Client: The target is bacterial large ribosomal subunit protein uL23: MKHPTQVIVRPLITEKGTMLRMLHNQYLFEVADDATKIDIKHALKQLYNVDAVKVRTMWVKPKPKRFGMRSQGYTKAWKKAIVTLKPDQTIEDFNL

The starting nanobody, numbered sequentially along its chain, is: QGQLVESGGGLVQPGGSLRLSCADAGDTSGIFLRAWYRQAPGKERELVARIYLNGITEYADFVKGRFTISRDNAKSTLYLQMNSLKPEDTAMYYCARKQTDESDPGLKTYWGQGTRVTVSA

Co-folded model of the target and the binder:
Amino acid sequence: MKHPTQVIVRPLITEKGTMLRMLHNQYLFEVADDATKIDIKHALKQLYNVDAVKVRTMWVKPKPKRFGMRSQGYTKAWKKAIVTLKPDQTIEDFNL
Amino acid sequence: QGQLVESGGGLVQPGGSLRLSCADAGDTSGIFLRAWYRQAPGKERELVARIYLNGITEYADFVKGRFTISRDNAKSTLYLQMNSLKPEDTAMYYCARKQTDESDPGLKTYWGQGTRVTVSA
Repeated sequence: MKHPTQVIVRPLITEKGTMLRMLHNQYLFEVADDATKIDIKHALKQLYNVDAVKVRTMWVKPKPKRFGMRSQGYTKAWKKAIVTLKPDQTIEDFNL
Repeated sequence: QGQLVESGGGLVQPGGSLRLSCADAGDTSGIFLRAWYRQAPGKERELVARIYLNGITEYADFVKGRFTISRDNAKSTLYLQMNSLKPEDTAMYYCARKQTDESDPGLKTYWGQGTRVTVSA
């Protein structure tokens, strides 16, 4: 089982994510490429002492890097997790 | 545990620059992120910037591109480059480390003693 600090890469703090958090108690994370839903639940307990009742994962596809001059490459694919917590639980790291 | 020691604070004119440093001699196994916080007199401590284990950085909105957090893992040192300083940036600046403790769930936060930054004409 991967160490919790290697499973959860970072919270994703976006405008859409803020709406999901406020309305549906859903938290977005970037997670390790090989993280399972079980790994994610365990890591959230260890990092934030919260209980995930639902975890969805999806891959975020590579995107072309901004070109203005013809130079290009692609962003790296990464795994996103959408985590629903128990109703009375929150994660403070999402408050910037 | 361990000791976090900030340095580099001082008095500077508006528009000036300072570079804060934080030496961290503690055990960093289980580290999740390092951060700079600040606290002005009469206000709550607020996040300035943080850097995650993988090197991704995040900044409070009030920073507006003026500050840059960085680290030197070989020296266990965290930095905050502060440019275009404003009087509103006057505060005590604290370094922090958040990490796991295998004994207890939840990240533990370790704080430095702070370094004072004063921005005035």

Consultant: Every structure and outcome here comes from a computed prediction of the interface, with no measured affinity behind it.

Client: If the nanobody's Y52S mutant were made, would it lose grip on the target?

Consultant: Yes, its predicted grip loosens greatly. The binder's Y52, in CDR2, lies against target R10 and P11, and with serine there is no reliable pose. An aromatic ring offers a broad face to arginine and proline, which serine is probably too small to replace.

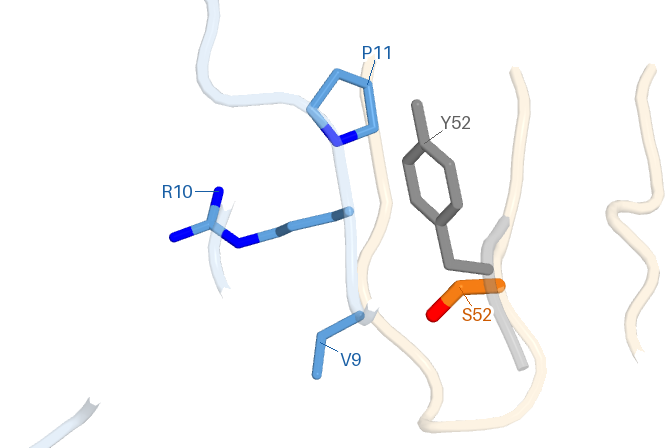
Y52S is overlaid on the earlier pose, with the old side chain gray, the new one orange and target V9, R10 and P11 blue. Throughout, dashed lines are the polar contacts of just the one model drawn; the text counts only contacts that most of the models share.

Client: Does I56D help or hurt?

Consultant: Neither, in the prediction. Like isoleucine, aspartate at this CDR2 position rests against target R10, and it adds a salt bridge to it. It also sits near the target's negatively charged E30, so attraction and repulsion may cancel. The starting design remains the running best.

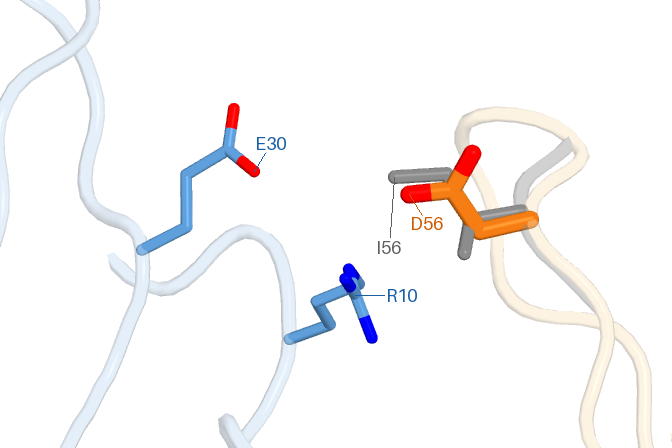
I56D is shown with target R10 and E30.

Client: Can I order F32I+G106S without worrying about losing binding?

Consultant: No, expect binding to drop sharply. The binder's F32, in CDR1, nestles against target T5, I8 and L47, while its G106, in CDR3, makes a backbone hydrogen bond to the backbone of target Q46. The mutant cannot be placed with confidence, and either mutation could be responsible.

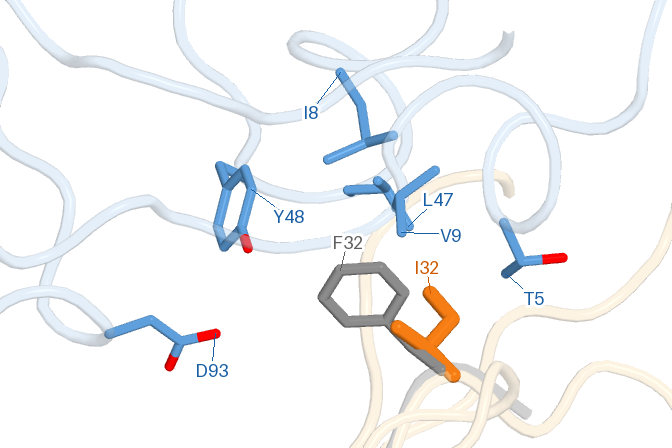
F32I is overlaid on the earlier pose beside target T5, I8, V9, L47, Y48 and D93.

Client: Would R50Y+Y52P outcompete the running best for the target?

Consultant: No, it is predicted to lose by a wide margin. The binder's R50, in CDR2, hydrogen-bonds to the backbone of target D93, and its Y52 covers target R10 and P11. No dependable pose emerges with both replaced. Proline removes the aromatic ring and may distort the loop, though its share is not isolated.

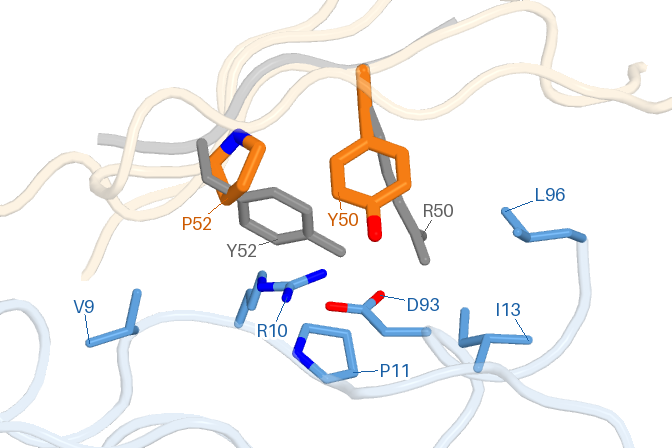
R50Y+Y52P is laid onto the earlier pose with target V9, R10, P11, I13, D93 and L96.

Client: Does Y52W bring about stronger binding than that of the running best?

Consultant: No, modelled binding weakens, though less than with serine. Tryptophan keeps an aromatic face, but the pose is too uncertain to say that it still meets target R10 and P11. My inference is that the site prefers a ring of tyrosine's size and shape.

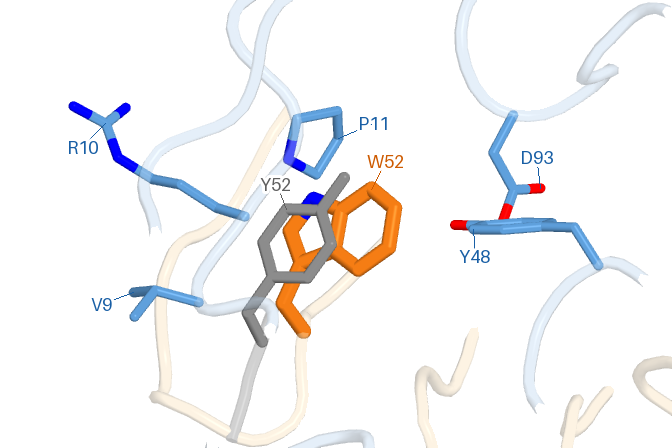
Y52W appears with target V9, R10, P11, Y48 and D93.

Client: Up, down, or flat: binding after Y52W+G106S?

Consultant: Down, by the prediction. The mutations alter both the ring against target R10 and P11 and the glycine bonded to target Q46, and the new contacts are unresolved. Y52W is already unfavorable alone, so this says little about the serine.

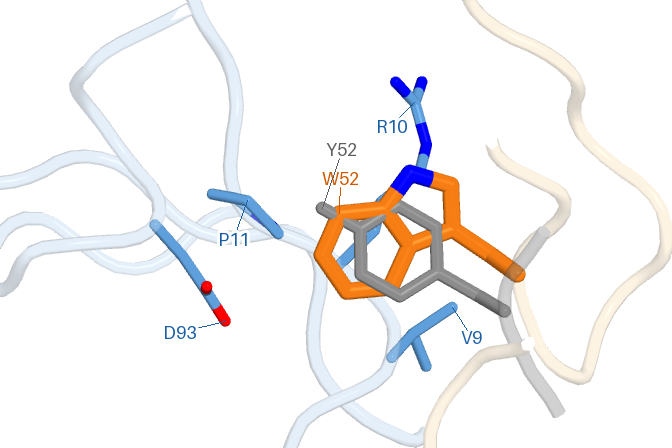
The Y52W mutation of this pair is shown with target V9, R10, P11 and D93.

Client: Would an F32V+G106S mutant lose its hold on the target?

Consultant: Yes, its computed hold is far looser. Valine is much shorter than phenylalanine and plausibly cannot span target T5, I8 and L47. There is no trustworthy pose to confirm that, and the serine may also disturb the backbone bond to target Q46.

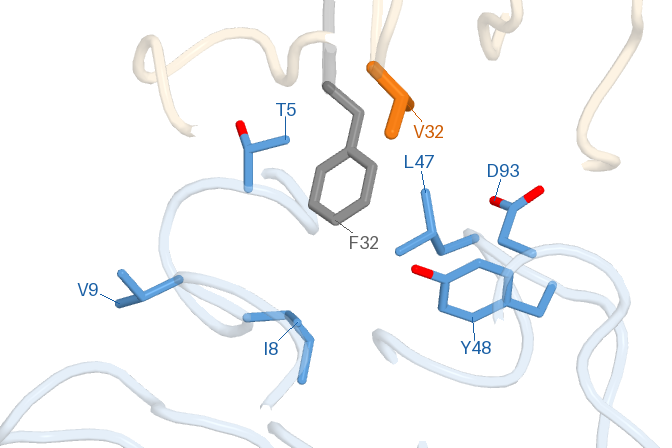
F32V is drawn with target T5, I8, V9, L47, Y48 and D93.

Client: Is N54I+E58F a help or a hindrance?

Consultant: A severe hindrance to predicted binding. In the binder's CDR2, N54 only grazes target V9, and E58 brushes target P11, I13 and L96. Making both hydrophobic leaves no convincing pose, and such light contacts do not explain so large a loss.

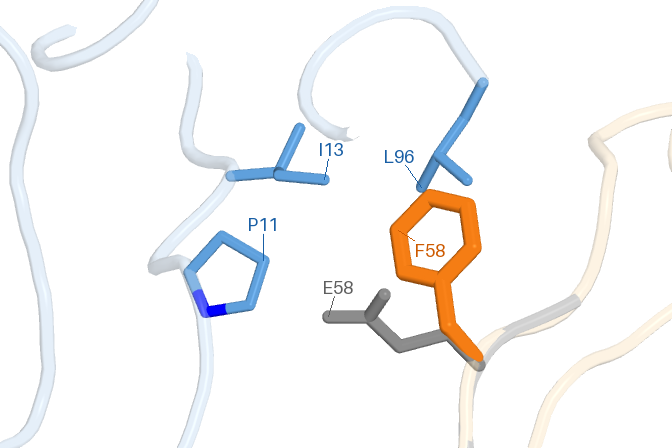
E58F is superimposed on the earlier pose near target P11, I13 and L96.

Client: Is T100Y+P105G safe to order if I want to keep binding?

Consultant: No, binding is expected to fall. In the binder's CDR3, T100 lightly touches target H3, T5 and L47, and P105 leans on target N49. The mutant's placement is uncertain. Tyrosine might crowd its neighbors, or glycine might slacken a loop that proline stiffens, but the two effects are not separated.

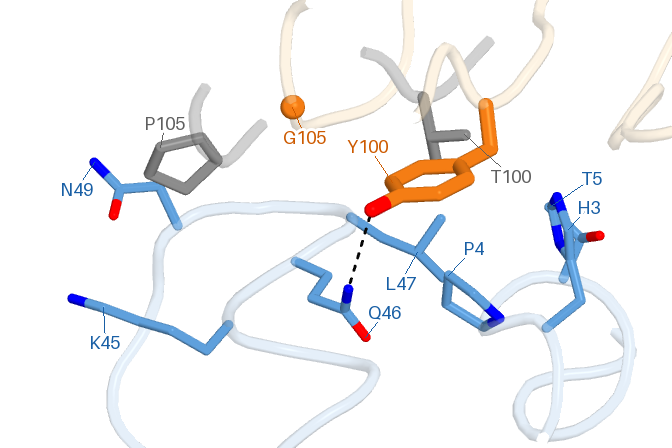
T100Y+P105G is shown with target H3, P4, T5, K45, Q46, L47 and N49.

Client: Would R50N beat the running best in a contest for the target?

Consultant: Plausibly not; they are predicted to be evenly matched. Arginine's hydrogen bond to the backbone of target D93 disappears, and asparagine makes only glancing contact with target L96. That bond therefore seems dispensable in this design. The running best keeps R50.

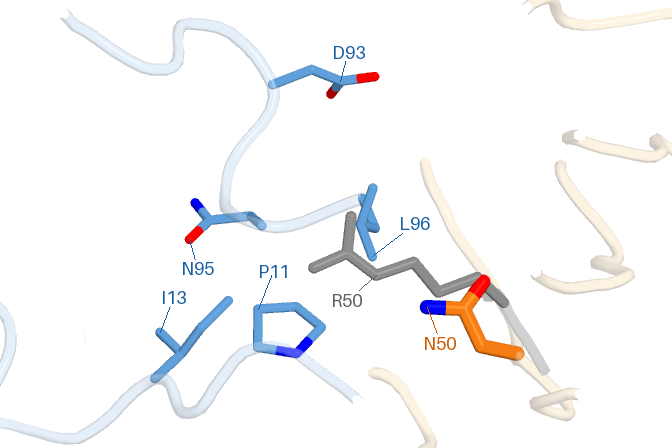
R50N appears with target P11, I13, D93, N95 and L96.

Client: Does G106W bind more strongly than the running best?

Consultant: No, computed binding is much weaker. Glycine brings the binder's backbone close enough to bond with that of Q46, in a target helix. Tryptophan gives no settled pose, perhaps because its bulk prevents that close approach.

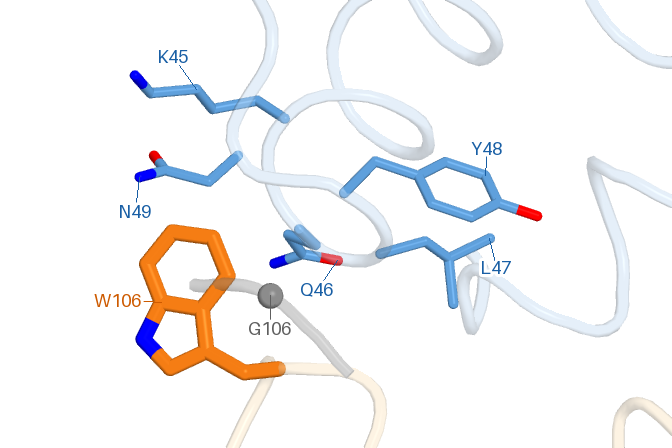
G106W is drawn with target K45, Q46, L47, Y48 and N49.

Client: And after G106S alone, is binding up, down, or flat?

Consultant: Predicted binding is down, though less than with tryptophan. Even this small side chain leaves the pose, and the bond to target Q46, in doubt, so the position may need glycine's compactness or backbone freedom. The loss is also milder than with F32I+G106S or F32V+G106S, suggesting that replacing the binder's F32 carries its own cost.

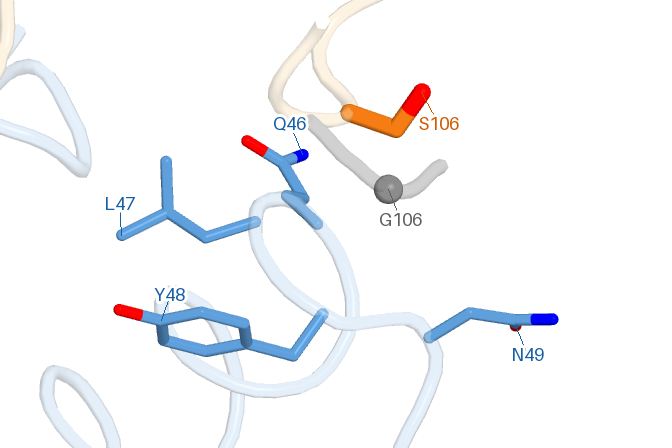
G106S is shown beside target Q46, L47, Y48 and N49.

Client: If E58S+L107Y were made, would its grip slip?

Consultant: Yes, the modelled grip loosens a great deal. The binder's L107, in CDR3, holds target L47 through both side-chain packing and a hydrogen bond between backbones, whereas its E58 only skims target P11, I13 and L96. A poorly fitting tyrosine is a reasonable suspect, but the mutant has no clear pose and E58S may contribute.

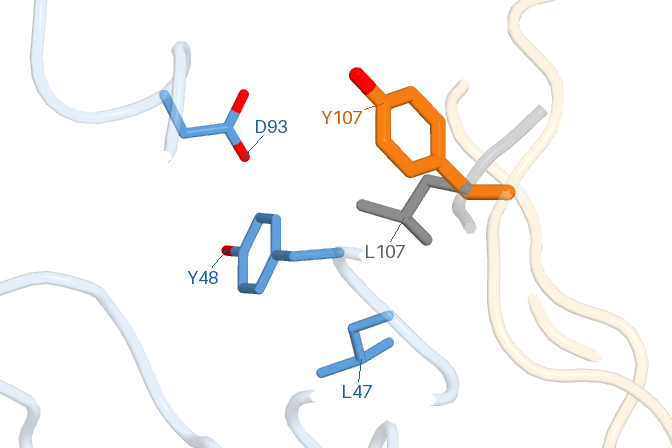
L107Y is overlaid on the earlier pose with target L47, Y48 and D93.

Client: Does Y52V+G106Y help or hurt?

Consultant: It hurts predicted binding badly. The binder loses its ring against target R10 and P11 and gains bulk where its backbone meets target Q46, and no credible pose remains. Both concerns agree with earlier single mutants at these positions, though I cannot divide the loss between them.

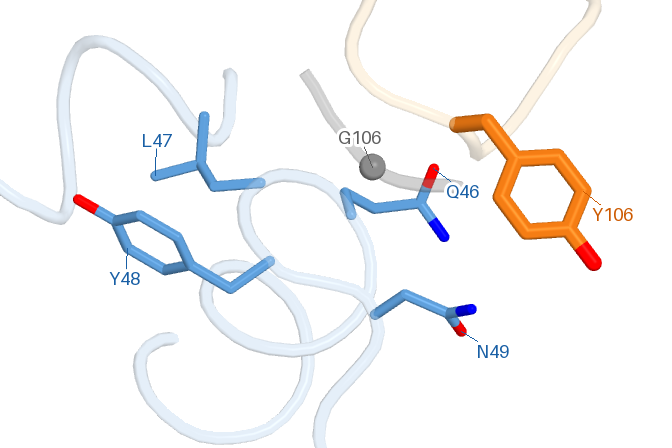
G106Y is laid onto the earlier pose beside target Q46, L47, Y48 and N49.

Client: Can I order F32M and count on keeping binding?

Consultant: No, the prediction is a steep drop. Methionine is hydrophobic, yet it yields no reliable arrangement in place of phenylalanine's contacts with target T5, I8 and L47. This patch seems to want a flat, rigid ring, which also fits the mutants carrying isoleucine or valine here.

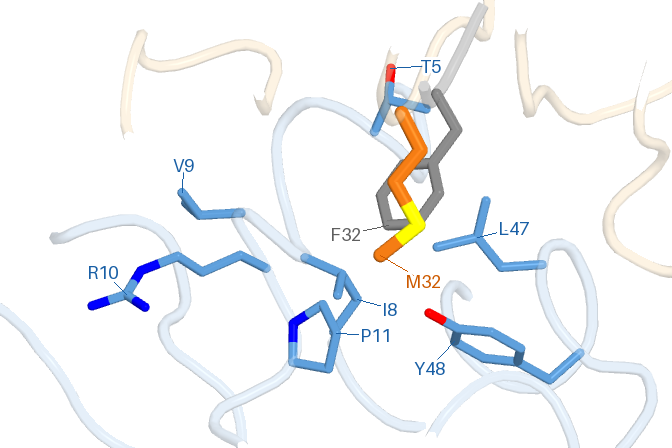
F32M appears with target T5, I8, V9, R10, P11, L47 and Y48.

Client: Would L33Y outcompete the running best?

Consultant: Yes, it is predicted to win. The binder's L33, in CDR1, has no consistent target contact, while tyrosine lies against target D93 and hydrogen-bonds to it. Its longer reach and hydroxyl probably suit that acidic residue.

Other contacts shift too. The binder's R50 gains packing and a salt bridge with target D93, its K98 loses a salt bridge to that same residue, and its F32 now also reaches target Y48. The gain may reflect this whole rearrangement. L33Y is carried forward as the running best.

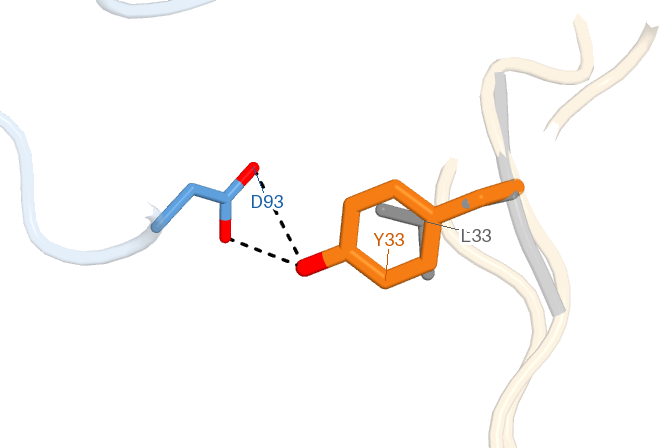
L33Y is shown with target D93.

Client: Does adding F32I+T100Y give stronger binding than that running best?

Consultant: No, predicted binding weakens drastically. In the running best, the binder's F32 contacts target T5, I8, L47 and Y48, and its T100 rests on target H3. The mutant has no well-defined pose. Losing the phenylalanine ring is a likely cause, given F32M, but T100Y may add to it.

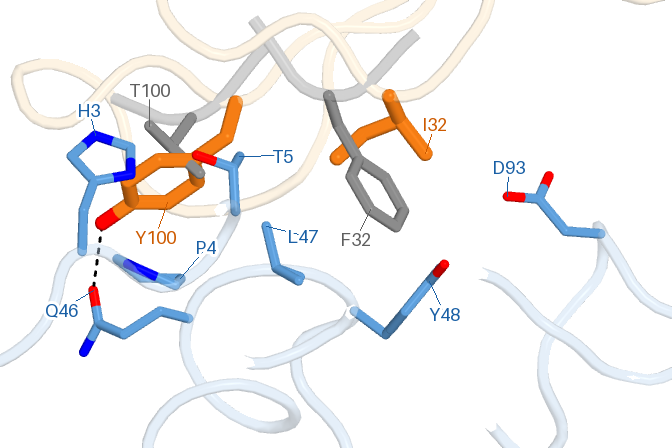
F32I+T100Y is drawn with target H3, P4, T5, Q46, L47, Y48 and D93.

Client: Up, down, or flat: binding after I56D+D104A?

Consultant: Up, in the prediction, and both mutations are kept. The binder's D56 preserves the packing against target R10 and adds a salt bridge to it, still close to the like charge of target E30. Binder position 104, in CDR3, makes no lasting target contact as either aspartate or alanine.

Since I56D alone is neutral in the starting design, the contacts do not fully explain the gain. It could come from D104A, from the pair, or from I56D acting differently alongside L33Y.

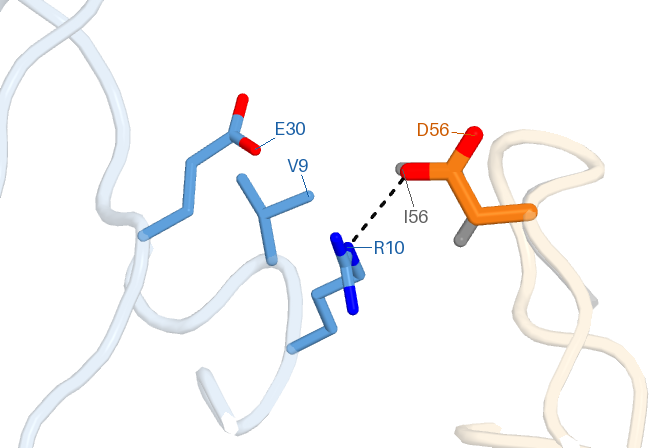
I56D is shown with target V9, R10 and E30.

Client: Which design comes out best overall?

Consultant: L33Y+I56D+D104A, which is predicted to be far better than the start, although its modelled interface is only moderately confident. Its sequence is: QGQLVESGGGLVQPGGSLRLSCADAGDTSGIFYRAWYRQAPGKERELVARIYLNGDTEYADFVKGRFTISRDNAKSTLYLQMNSLKPEDTAMYYCARKQTDESAPGLKTYWGQGTRVTVSA

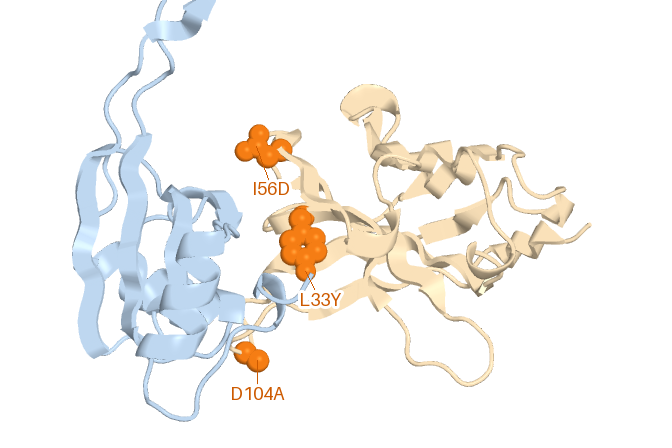
The whole final complex shows the target in pale blue and the binder in pale orange, with the side chains that differ from the start as orange spheres.

Client: What does this target want from a binder?

Consultant: The predictions favor two aromatic anchors on the binder: F32 against target T5, I8, L47 and Y48, and Y52 against target R10 and P11. They also favor a CDR3 that runs close to the target helix, with binder G106 and L107 bonding to the backbones of target Q46 and L47. The case for glycine rests on single mutations, while the binder's L107, P105 and T100 are changed only in pairs, so their needs are less certain.

Around these anchors, the predictions favor polar partners for the target's charges. Target D93 takes a hydrogen bond from binder Y33 and a salt bridge from binder R50, although asparagine is tolerated at position 50 in the starting design. Target R10 pairs with binder D56 and E58 in the final model, but neither bridge is shown to help on its own.

They argue against trading the binder's F32 for a nonaromatic side chain, shrinking or enlarging its Y52, or giving its position 106 even a small side chain.